User: The target is an HMA domain-containing protein from Alphaproteobacteria.

Target sequence: MTLHEVASLTLPIGIVCVGCLRRVLRTAEQIGAAEGDHRTLEQAGVRCGRCRAQRFDVFCFDTERSVRAFMKSEPS

Starting nanobody, numbered sequentially like the target: QVQLVESGGGLVQPGGSLRLSCAASGSISDFNILGWYRQAPGEQRESVASMLRSGGLYYADSVKGRFTISRDNAKNTVALQMNSLKPEDTAVYYCHALEWLSDEFTNYWGQGTQVTVSS

A model of the two together, with the target as the first chain:
Amino acid sequence: MTLHEVASLTLPIGIVCVGCLRRVLRTAEQIGAAEGDHRTLEQAGVRCGRCRAQRFDVFCFDTERSVRAFMKSEPS
Amino acid sequence: QVQLVESGGGLVQPGGSLRLSCAASGSISDFNILGWYRQAPGEQRESVASMLRSGGLYYADSVKGRFTISRDNAKNTVALQMNSLKPEDTAVYYCHALEWLSDEFTNYWGQGTQVTVSS
Repeated sequence: MTLHEVASLTLPIGIVCVGCLRRVLRTAEQIGAAEGDHRTLEQAGVRCGRCRAQRFDVFCFDTERSVRAFMKSEPS
Repeated sequence: QVQLVESGGGLVQPGGSLRLSCAASGSISDFNILGWYRQAPGEQRESVASMLRSGGLYYADSVKGRFTISRDNAKNTVALQMNSLKPEDTAVYYCHALEWLSDEFTNYWGQGTQVTVSS
């Protein structure tokens, strides 16, 4: 998923750091997404603030319910 | 309910090789992230190698060129081939899967397998 694709979204994206599995929500504005920016988060130099990893999995949501579910505490 | 079971750990001399395997009770093609983490005593758990559903691979800088992650969809397993092992690779290695399904975010962890690299 590129910053160009994120720029068209109205809901925040979910981001999982592959290095430490931290989850965050970011709006297009918060991540600095813009139309015509065809870089991925990795190509844009985004780093995990906790573990410094540069590899992420990105999740898009259709509903506010799904956004809230993404951030719920895992029972394990 | 997904269960992950690791095998293949053990004691090996520096420069040796081991192959870890992880059997999953659910289809491995359905996981968003599938891979291996490790933890040495007094250290934080760190990612070693992962496969993303999107097709990307990740390796920690410390293992690039020495470790290879692969999967066997027919056997429903993921493997970590570890070559040129060093004492710094000594840790408990955990199979890990992450699933986002039906608005539920779930991490699954195996129980871990000990890898010891020592003379």

Advisor: All structures and outcomes here come from computation, and none has been measured experimentally.

User: What do the nanobody replacements L52I in CDR2 and F105L in CDR3 do?

Advisor: Predicted binding is improved, and this variant becomes the baseline. Ile52 keeps leucine's contacts with the target's Val18, Arg55 and Asp57. Leu105 stays against target Arg23 and Phe70, trades Val16 for Phe59, and adds a backbone hydrogen bond to Ser73. Binder Ser54 also gains a backbone hydrogen bond to target Asp57. The flexible leucine may settle better than a ring, though either replacement could be responsible.

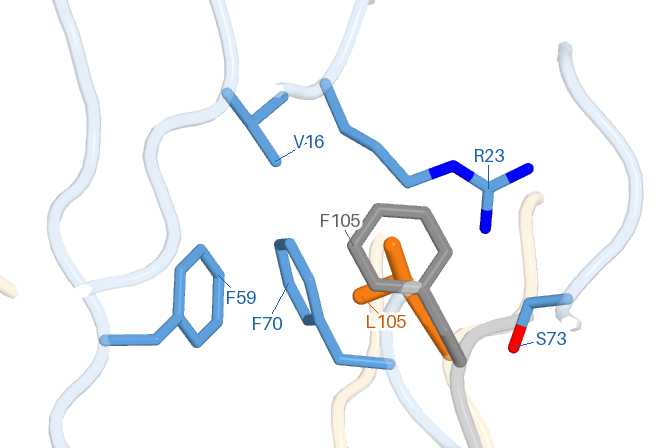
F105L beside target Val16, Arg23, Phe59, Phe70 and Ser73, with the old side chain gray, the new one orange and the target's residues blue. The close-ups each come from a single predicted structure, whose polar contacts are dashed; some don't hold up in repeat predictions, and the text doesn't count them.

User: What about Y58I in CDR2?

Advisor: Predicted binding is essentially unchanged, so Tyr58 stays. Isoleucine covers target Val18 and Arg55 as tyrosine does. Binder Ile52 loses those same partners and Ser54 loses its backbone hydrogen bond, while Asp103 gains a salt bridge to target Arg65. These shifts may cancel out.

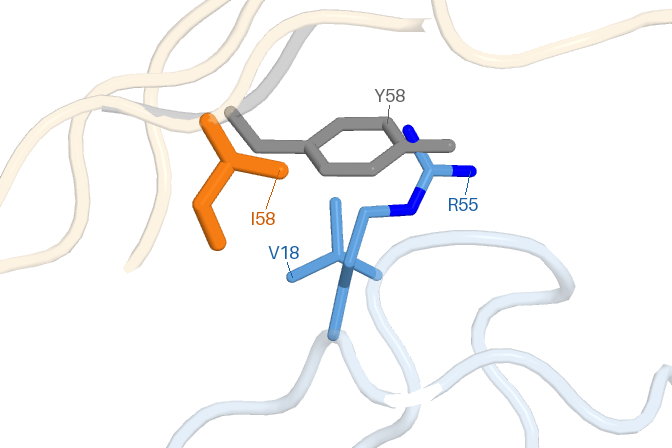
Y58I with target Val18 and Arg55.

User: And L57A in CDR2 with D103S in CDR3?

Advisor: The variant is far less likely to bind, by the model, which finds no reliable placement for it. In the baseline, binder Leu57 makes a backbone hydrogen bond to target Arg55, while Asp103 hydrogen-bonds to Ser66 and rests against Ala69 on a target helix. Shortening both side chains may remove support, but their effects cannot be separated.

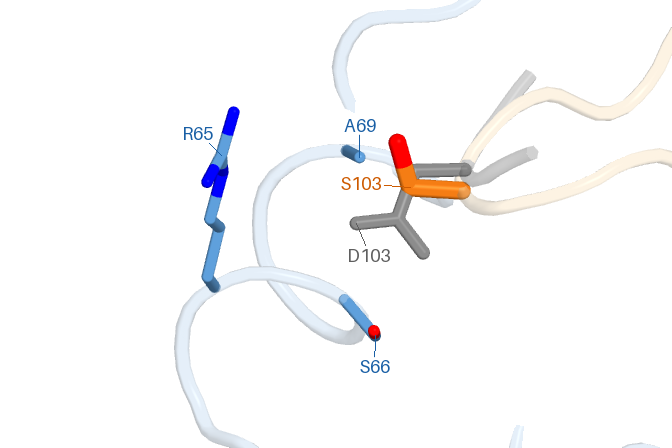
D103S laid onto the baseline's pose, near target Arg65, Ser66 and Ala69.

User: How does S54R in CDR2 fare with L98A in CDR3?

Advisor: It comes out far behind in the prediction, with no trustworthy bound structure. Baseline Ser54 hydrogen-bonds to target Asp57, and Leu98 lies against target Val16. Arginine might be too bulky despite its complementary charge, or alanine might leave a gap over the valine.

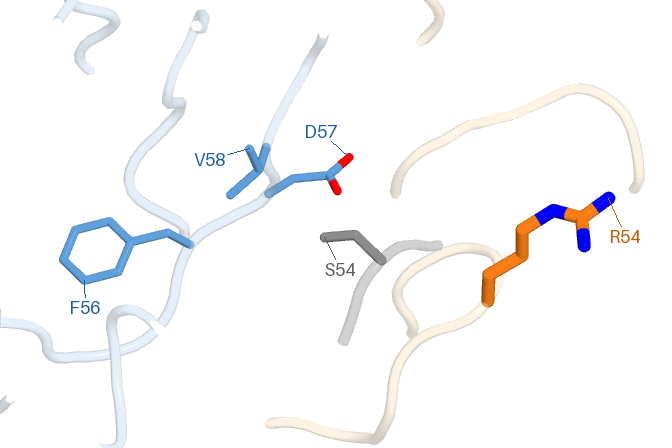
S54R laid onto the baseline's pose, near target Phe56, Asp57 and Val58.

User: What happens with S50Y and S54G, both in CDR2?

Advisor: Predicted binding is greatly reduced, and the docking is too uncertain to read new contacts from. Ser50 only grazes target Val18, and there may be no room for a tyrosine ring. Glycine removes the hydroxyl that Ser54 offers target Asp57 and could loosen the loop.

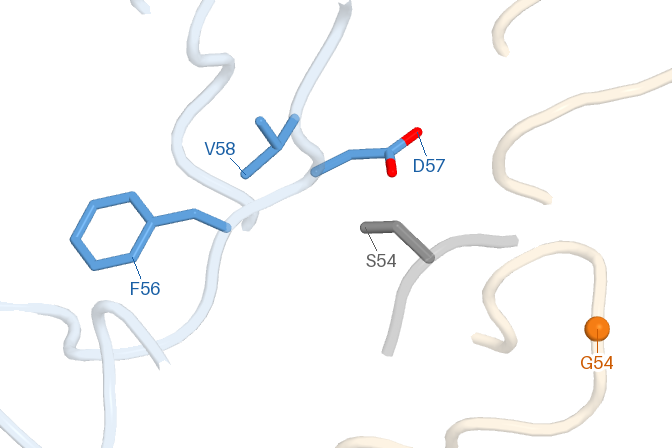
S54G laid onto the baseline's pose, near target Phe56, Asp57 and Val58.

User: Suppose L57Y is paired with N107D in CDR3?

Advisor: The modelled interaction gets weaker. Asp107 forms a salt bridge with target Arg23, where asparagine only brushes Leu21 and Ser76, and binder Leu105 gains contact with target Ser73. However, binder positions 57 and 54 lose their backbone hydrogen bonds to target Arg55 and Asp57, respectively. The new charge pair apparently does not compensate for the other changes.

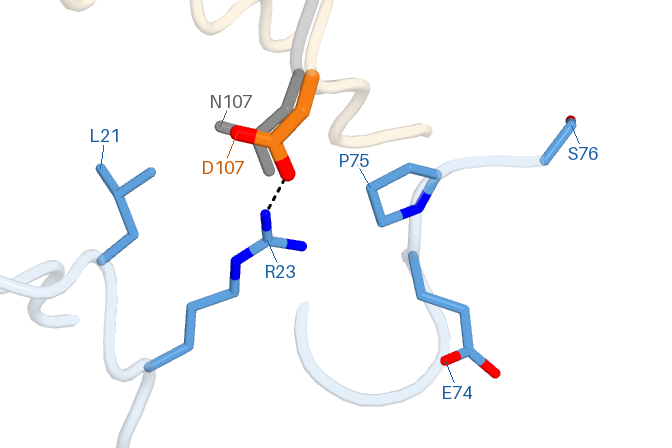
N107D with target Leu21, Arg23, Glu74, Pro75 and Ser76.

User: What about D103L with N107L?

Advisor: This variant is predicted to bind much more weakly, and no convincing complex emerges. Leucine cannot make Asp103's side-chain hydrogen bond to target Ser66, and position 107, near target Leu21 and Ser76, also loses its polar group. Without a dependable structure, the cause remains open.

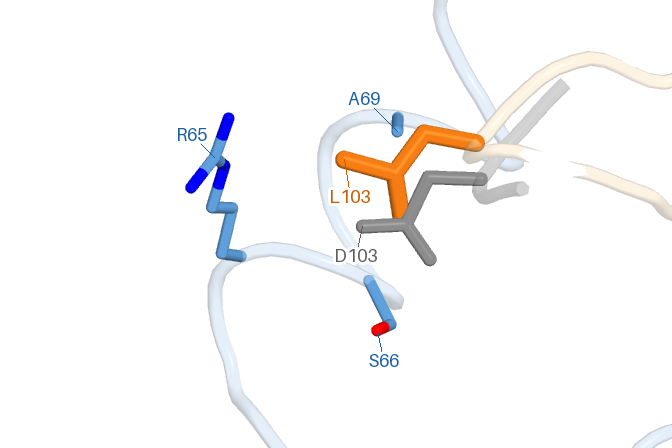
D103L with target Arg65, Ser66 and Ala69.

User: And E104K with N107H, both in CDR3?

Advisor: The pair comes out ahead in the prediction and joins the baseline. His107 sits against target Leu21 and Ser76, which asparagine hardly reaches, while Lys104 skims target Ser73 just as glutamate does. The ring's fuller contact is a plausible reason, although the charge reversal may contribute. The gain comes despite the loss of binder Ser54's backbone hydrogen bond.

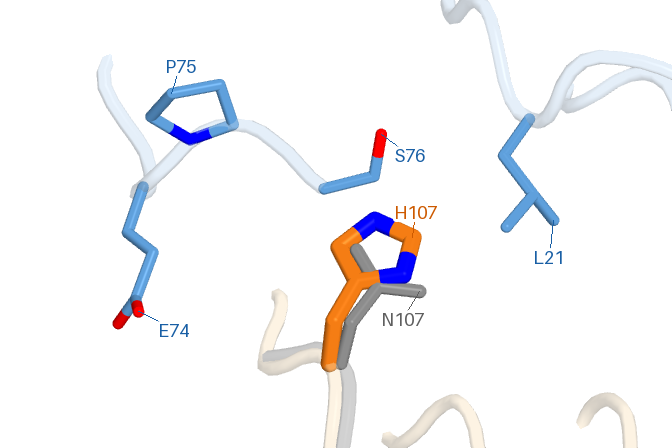
N107H with target Leu21, Glu74, Pro75 and Ser76.

User: What does I33H in CDR1 do by itself?

Advisor: The modelled interaction gets stronger, so His33 is carried forward. Isoleucine merely leans on target Asp57, whereas histidine also hydrogen-bonds to it, and binder Ser54 gives up its remaining bond to that residue. A polar ring probably suits this strand's carboxylate better than a hydrocarbon does.

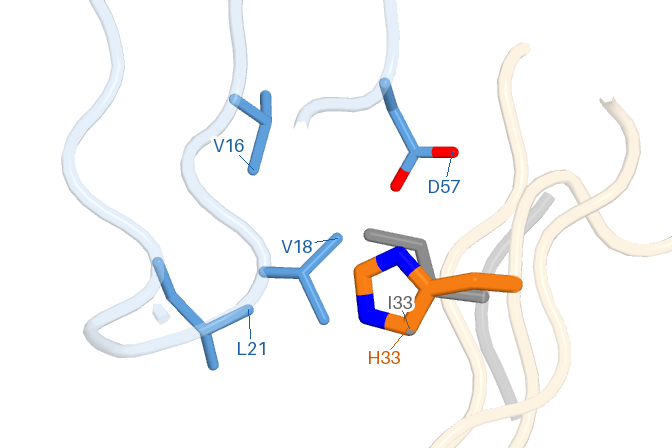
I33H with target Val16, Val18, Leu21 and Asp57.

User: How about L98R?

Advisor: Predicted binding is sharply reduced. Arginine keeps leucine's contact with target Val16 and adds a salt bridge to target Asp57. But binder His33 loses both its hydrogen bond and its packing there, even as Ser54 regains a bond. Arginine seems to displace a better partner while bringing charge next to a nonpolar patch.

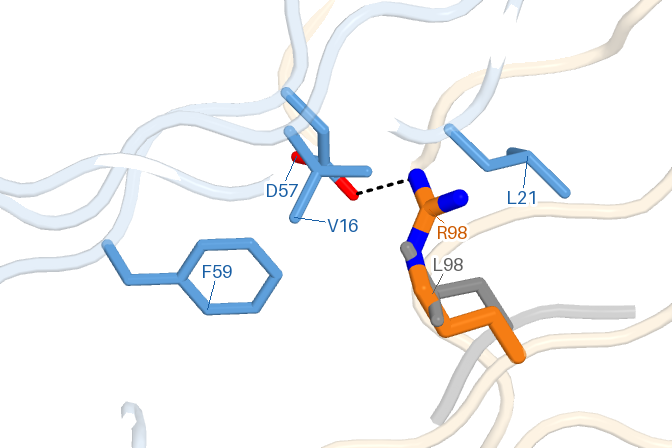
L98R with target Val16, Leu21, Asp57 and Phe59.

User: What follows from L105I with H107N?

Advisor: The variant falls well behind in the prediction. Ile105 retains target Arg23, Phe70 and the bond to Ser73, now nestling against that serine too, but loses Phe59. Asn107 touches target Ser76 without holding Leu21, and binder Ile52 slips off target Val18. Thinner hydrophobic coverage is the likely cost.

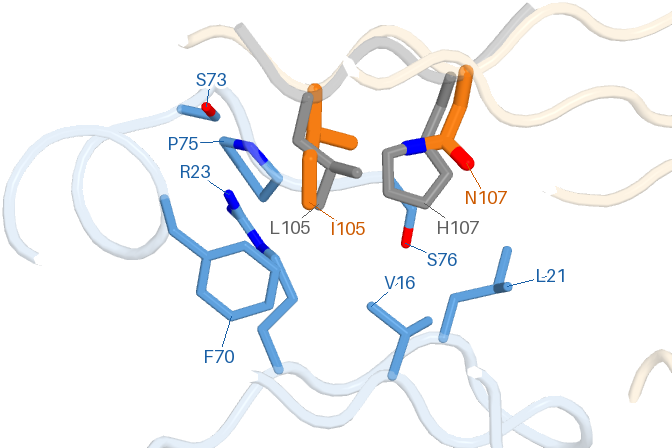
L105I and H107N with target Val16, Leu21, Arg23, Phe70, Ser73, Pro75 and Ser76.

User: And G56D in CDR2 with L105S?

Advisor: By the model, binding becomes far less likely, and no credible arrangement is found. Serine is probably too small and polar to take Leu105's place among target Arg23, Phe59 and Phe70. Binder Gly56 sits at the fringe of target Arg55, and aspartate could strain the loop despite its attractive charge.

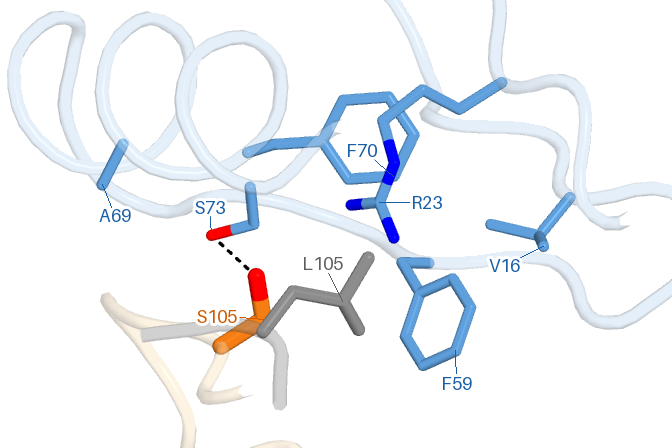
L105S with target Val16, Arg23, Phe59, Ala69, Phe70 and Ser73.

User: What about Y58F with W100L in CDR3?

Advisor: The variant is predicted to bind more weakly. Phe58 preserves tyrosine's contacts. Trp100 spans target Phe59, Phe61, Ala69 and Phe70, but leucine reaches only Phe59. Binder Leu98 also leaves target Val16, and Asp103 leaves Ala69. New hydrogen bonds from binder Ser54 and Asp103, and Lys104's contact with target Ala69, seem unable to make up for the broad ring.

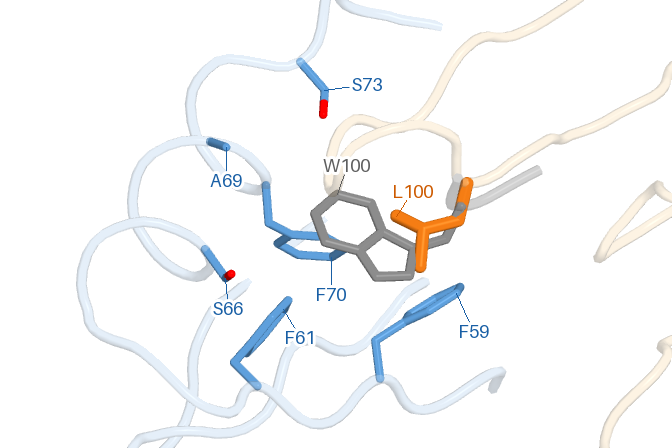
W100L with target Phe59, Phe61, Ser66, Ala69, Phe70 and Ser73.

User: What if Y58F comes with H96V in CDR3?

Advisor: The modelled interaction gets much weaker. Phe58 again meets target Val18 and Arg55, but Val96 cannot maintain histidine's contact with target Leu21, and the binder's framework Tyr37 loses that leucine too. Uncovering Leu21 is the likelier explanation, though Y58F is not tested alone.

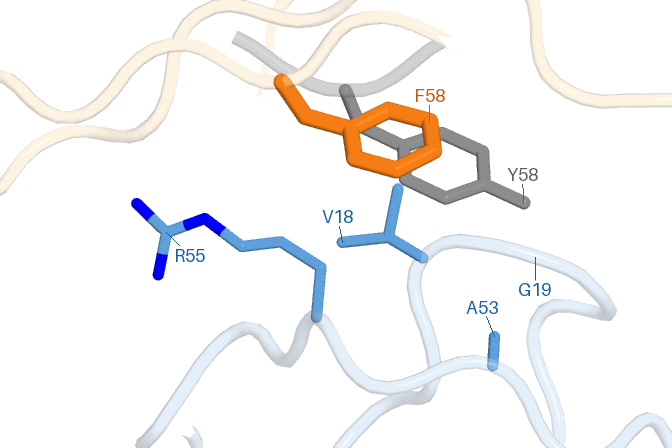
Y58F with target Val18, Gly19, Ala53 and Arg55.

User: What does K104F do?

Advisor: Predicted binding is reduced. Phenylalanine lies against target Ser73 and Glu74, whereas lysine just skims Ser73, so the added contact does not explain the result. Perhaps this polar loop is a poor setting for a hydrophobic ring, or lysine's charge is useful near the glutamate.

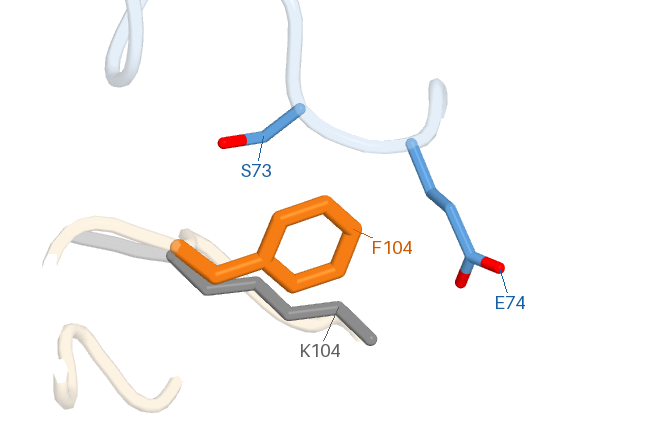
K104F with target Ser73 and Glu74.

User: And S50E with L98S?

Advisor: That combination lands far behind in the prediction. Glu50 makes fuller contact with target Val18 than serine does, but sets a charge against a nonpolar side chain. Ser98 abandons target Val16 and only grazes Asp57, while binder Leu105 loses target Phe70. Both replacements plausibly mismatch the hydrophobic surface.

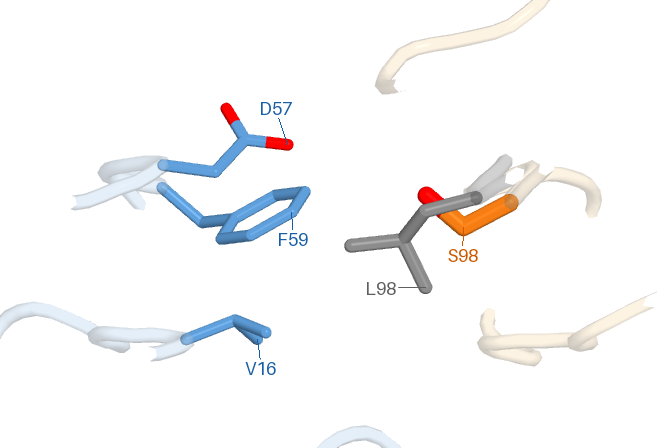
L98S with target Val16, Asp57 and Phe59.

User: How does L57V with D103W compare?

Advisor: Predicted binding stays about the same, and neither replacement is kept. Binder position 57 remains marginal to target Arg55. Trp103 gives up aspartate's hydrogen bond to target Ser66 but lies along Arg65, Ser66 and Ala69. That bond therefore looks dispensable when a large ring covers the helix.

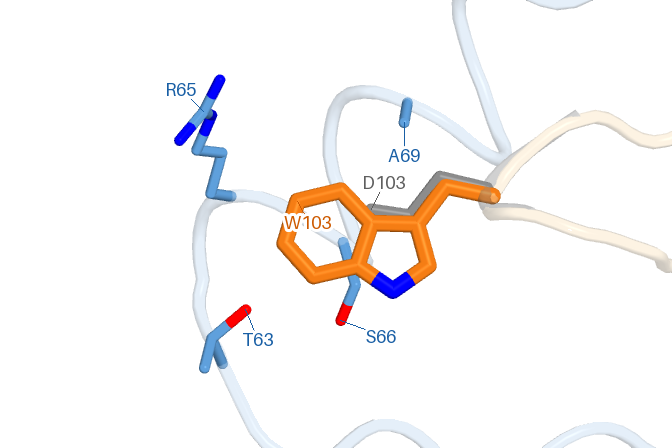
D103W with target Thr63, Arg65, Ser66 and Ala69.

User: And S50I with D103W?

Advisor: This variant is predicted to bind more tightly and becomes the baseline. Ile50 rests on target Val18, which serine scarcely reaches. Trp103 exchanges aspartate's hydrogen bond and Ala69 contact for packing along target Arg65 and Ser66. Since D103W makes little difference alongside L57V, the hydrophobic match at position 50 is the likelier source of the gain, though it is not isolated.

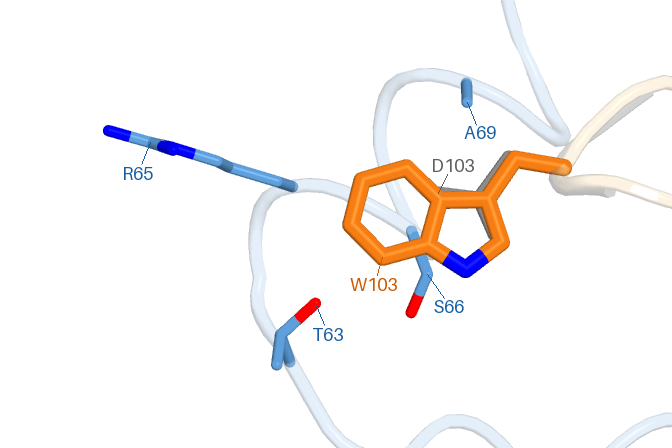
D103W with target Thr63, Arg65, Ser66 and Ala69.

User: Which design is best overall?

Advisor: The one carrying I33H, S50I, L52I, D103W, E104K, F105L and N107H. It comes out far ahead of the start in the prediction, with a confidently modelled interface.

Its sequence is: QVQLVESGGGLVQPGGSLRLSCAASGSISDFNHLGWYRQAPGEQRESVAIMIRSGGLYYADSVKGRFTISRDNAKNTVALQMNSLKPEDTAVYYCHALEWLSWKLTHYWGQGTQVTVSS

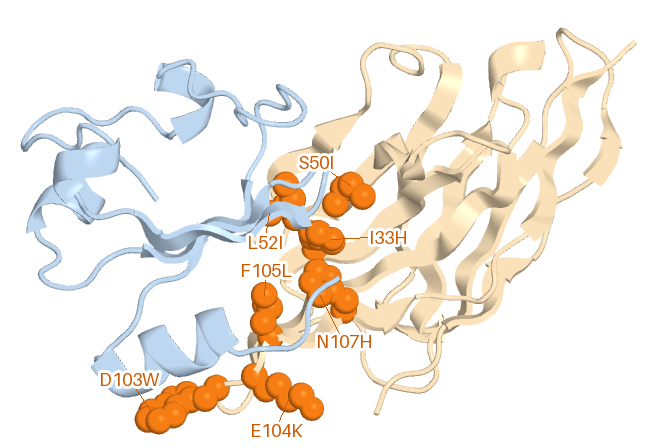
The whole final complex, with the target pale blue, the binder pale orange and side chains that differ from the start as orange spheres.

User: What does this target want from a binder?

Advisor: The predictions favor close, mostly hydrophobic coverage with a few well-placed hydrogen bonds. In CDR3, that means broad Trp100 over target Phe59, Phe61, Ala69 and Phe70, Leu105 against Arg23, Phe59 and Phe70, and Leu98 on Val16. Target Leu21 is covered by the binder's rings: His96, His107, Tyr37 and Trp109. Target Val18 suits nonpolar contact from binder Ile50, Ile52 and Tyr58, plus a hydrogen bond from Tyr37 to its backbone. Target Asp57 favors a polar partner, binder His33. Binder position 103 accommodates aspartate or tryptophan, and 104 does better with lysine than phenylalanine.

The predictions argue against arginine at binder position 98 and, with less certainty because the replacements come in pairs, against shrinking 96, 98, 100 or 105, or putting tyrosine or glutamate at 50. Avoid trading existing contacts for a salt bridge, since no variant that adds one improves predicted binding.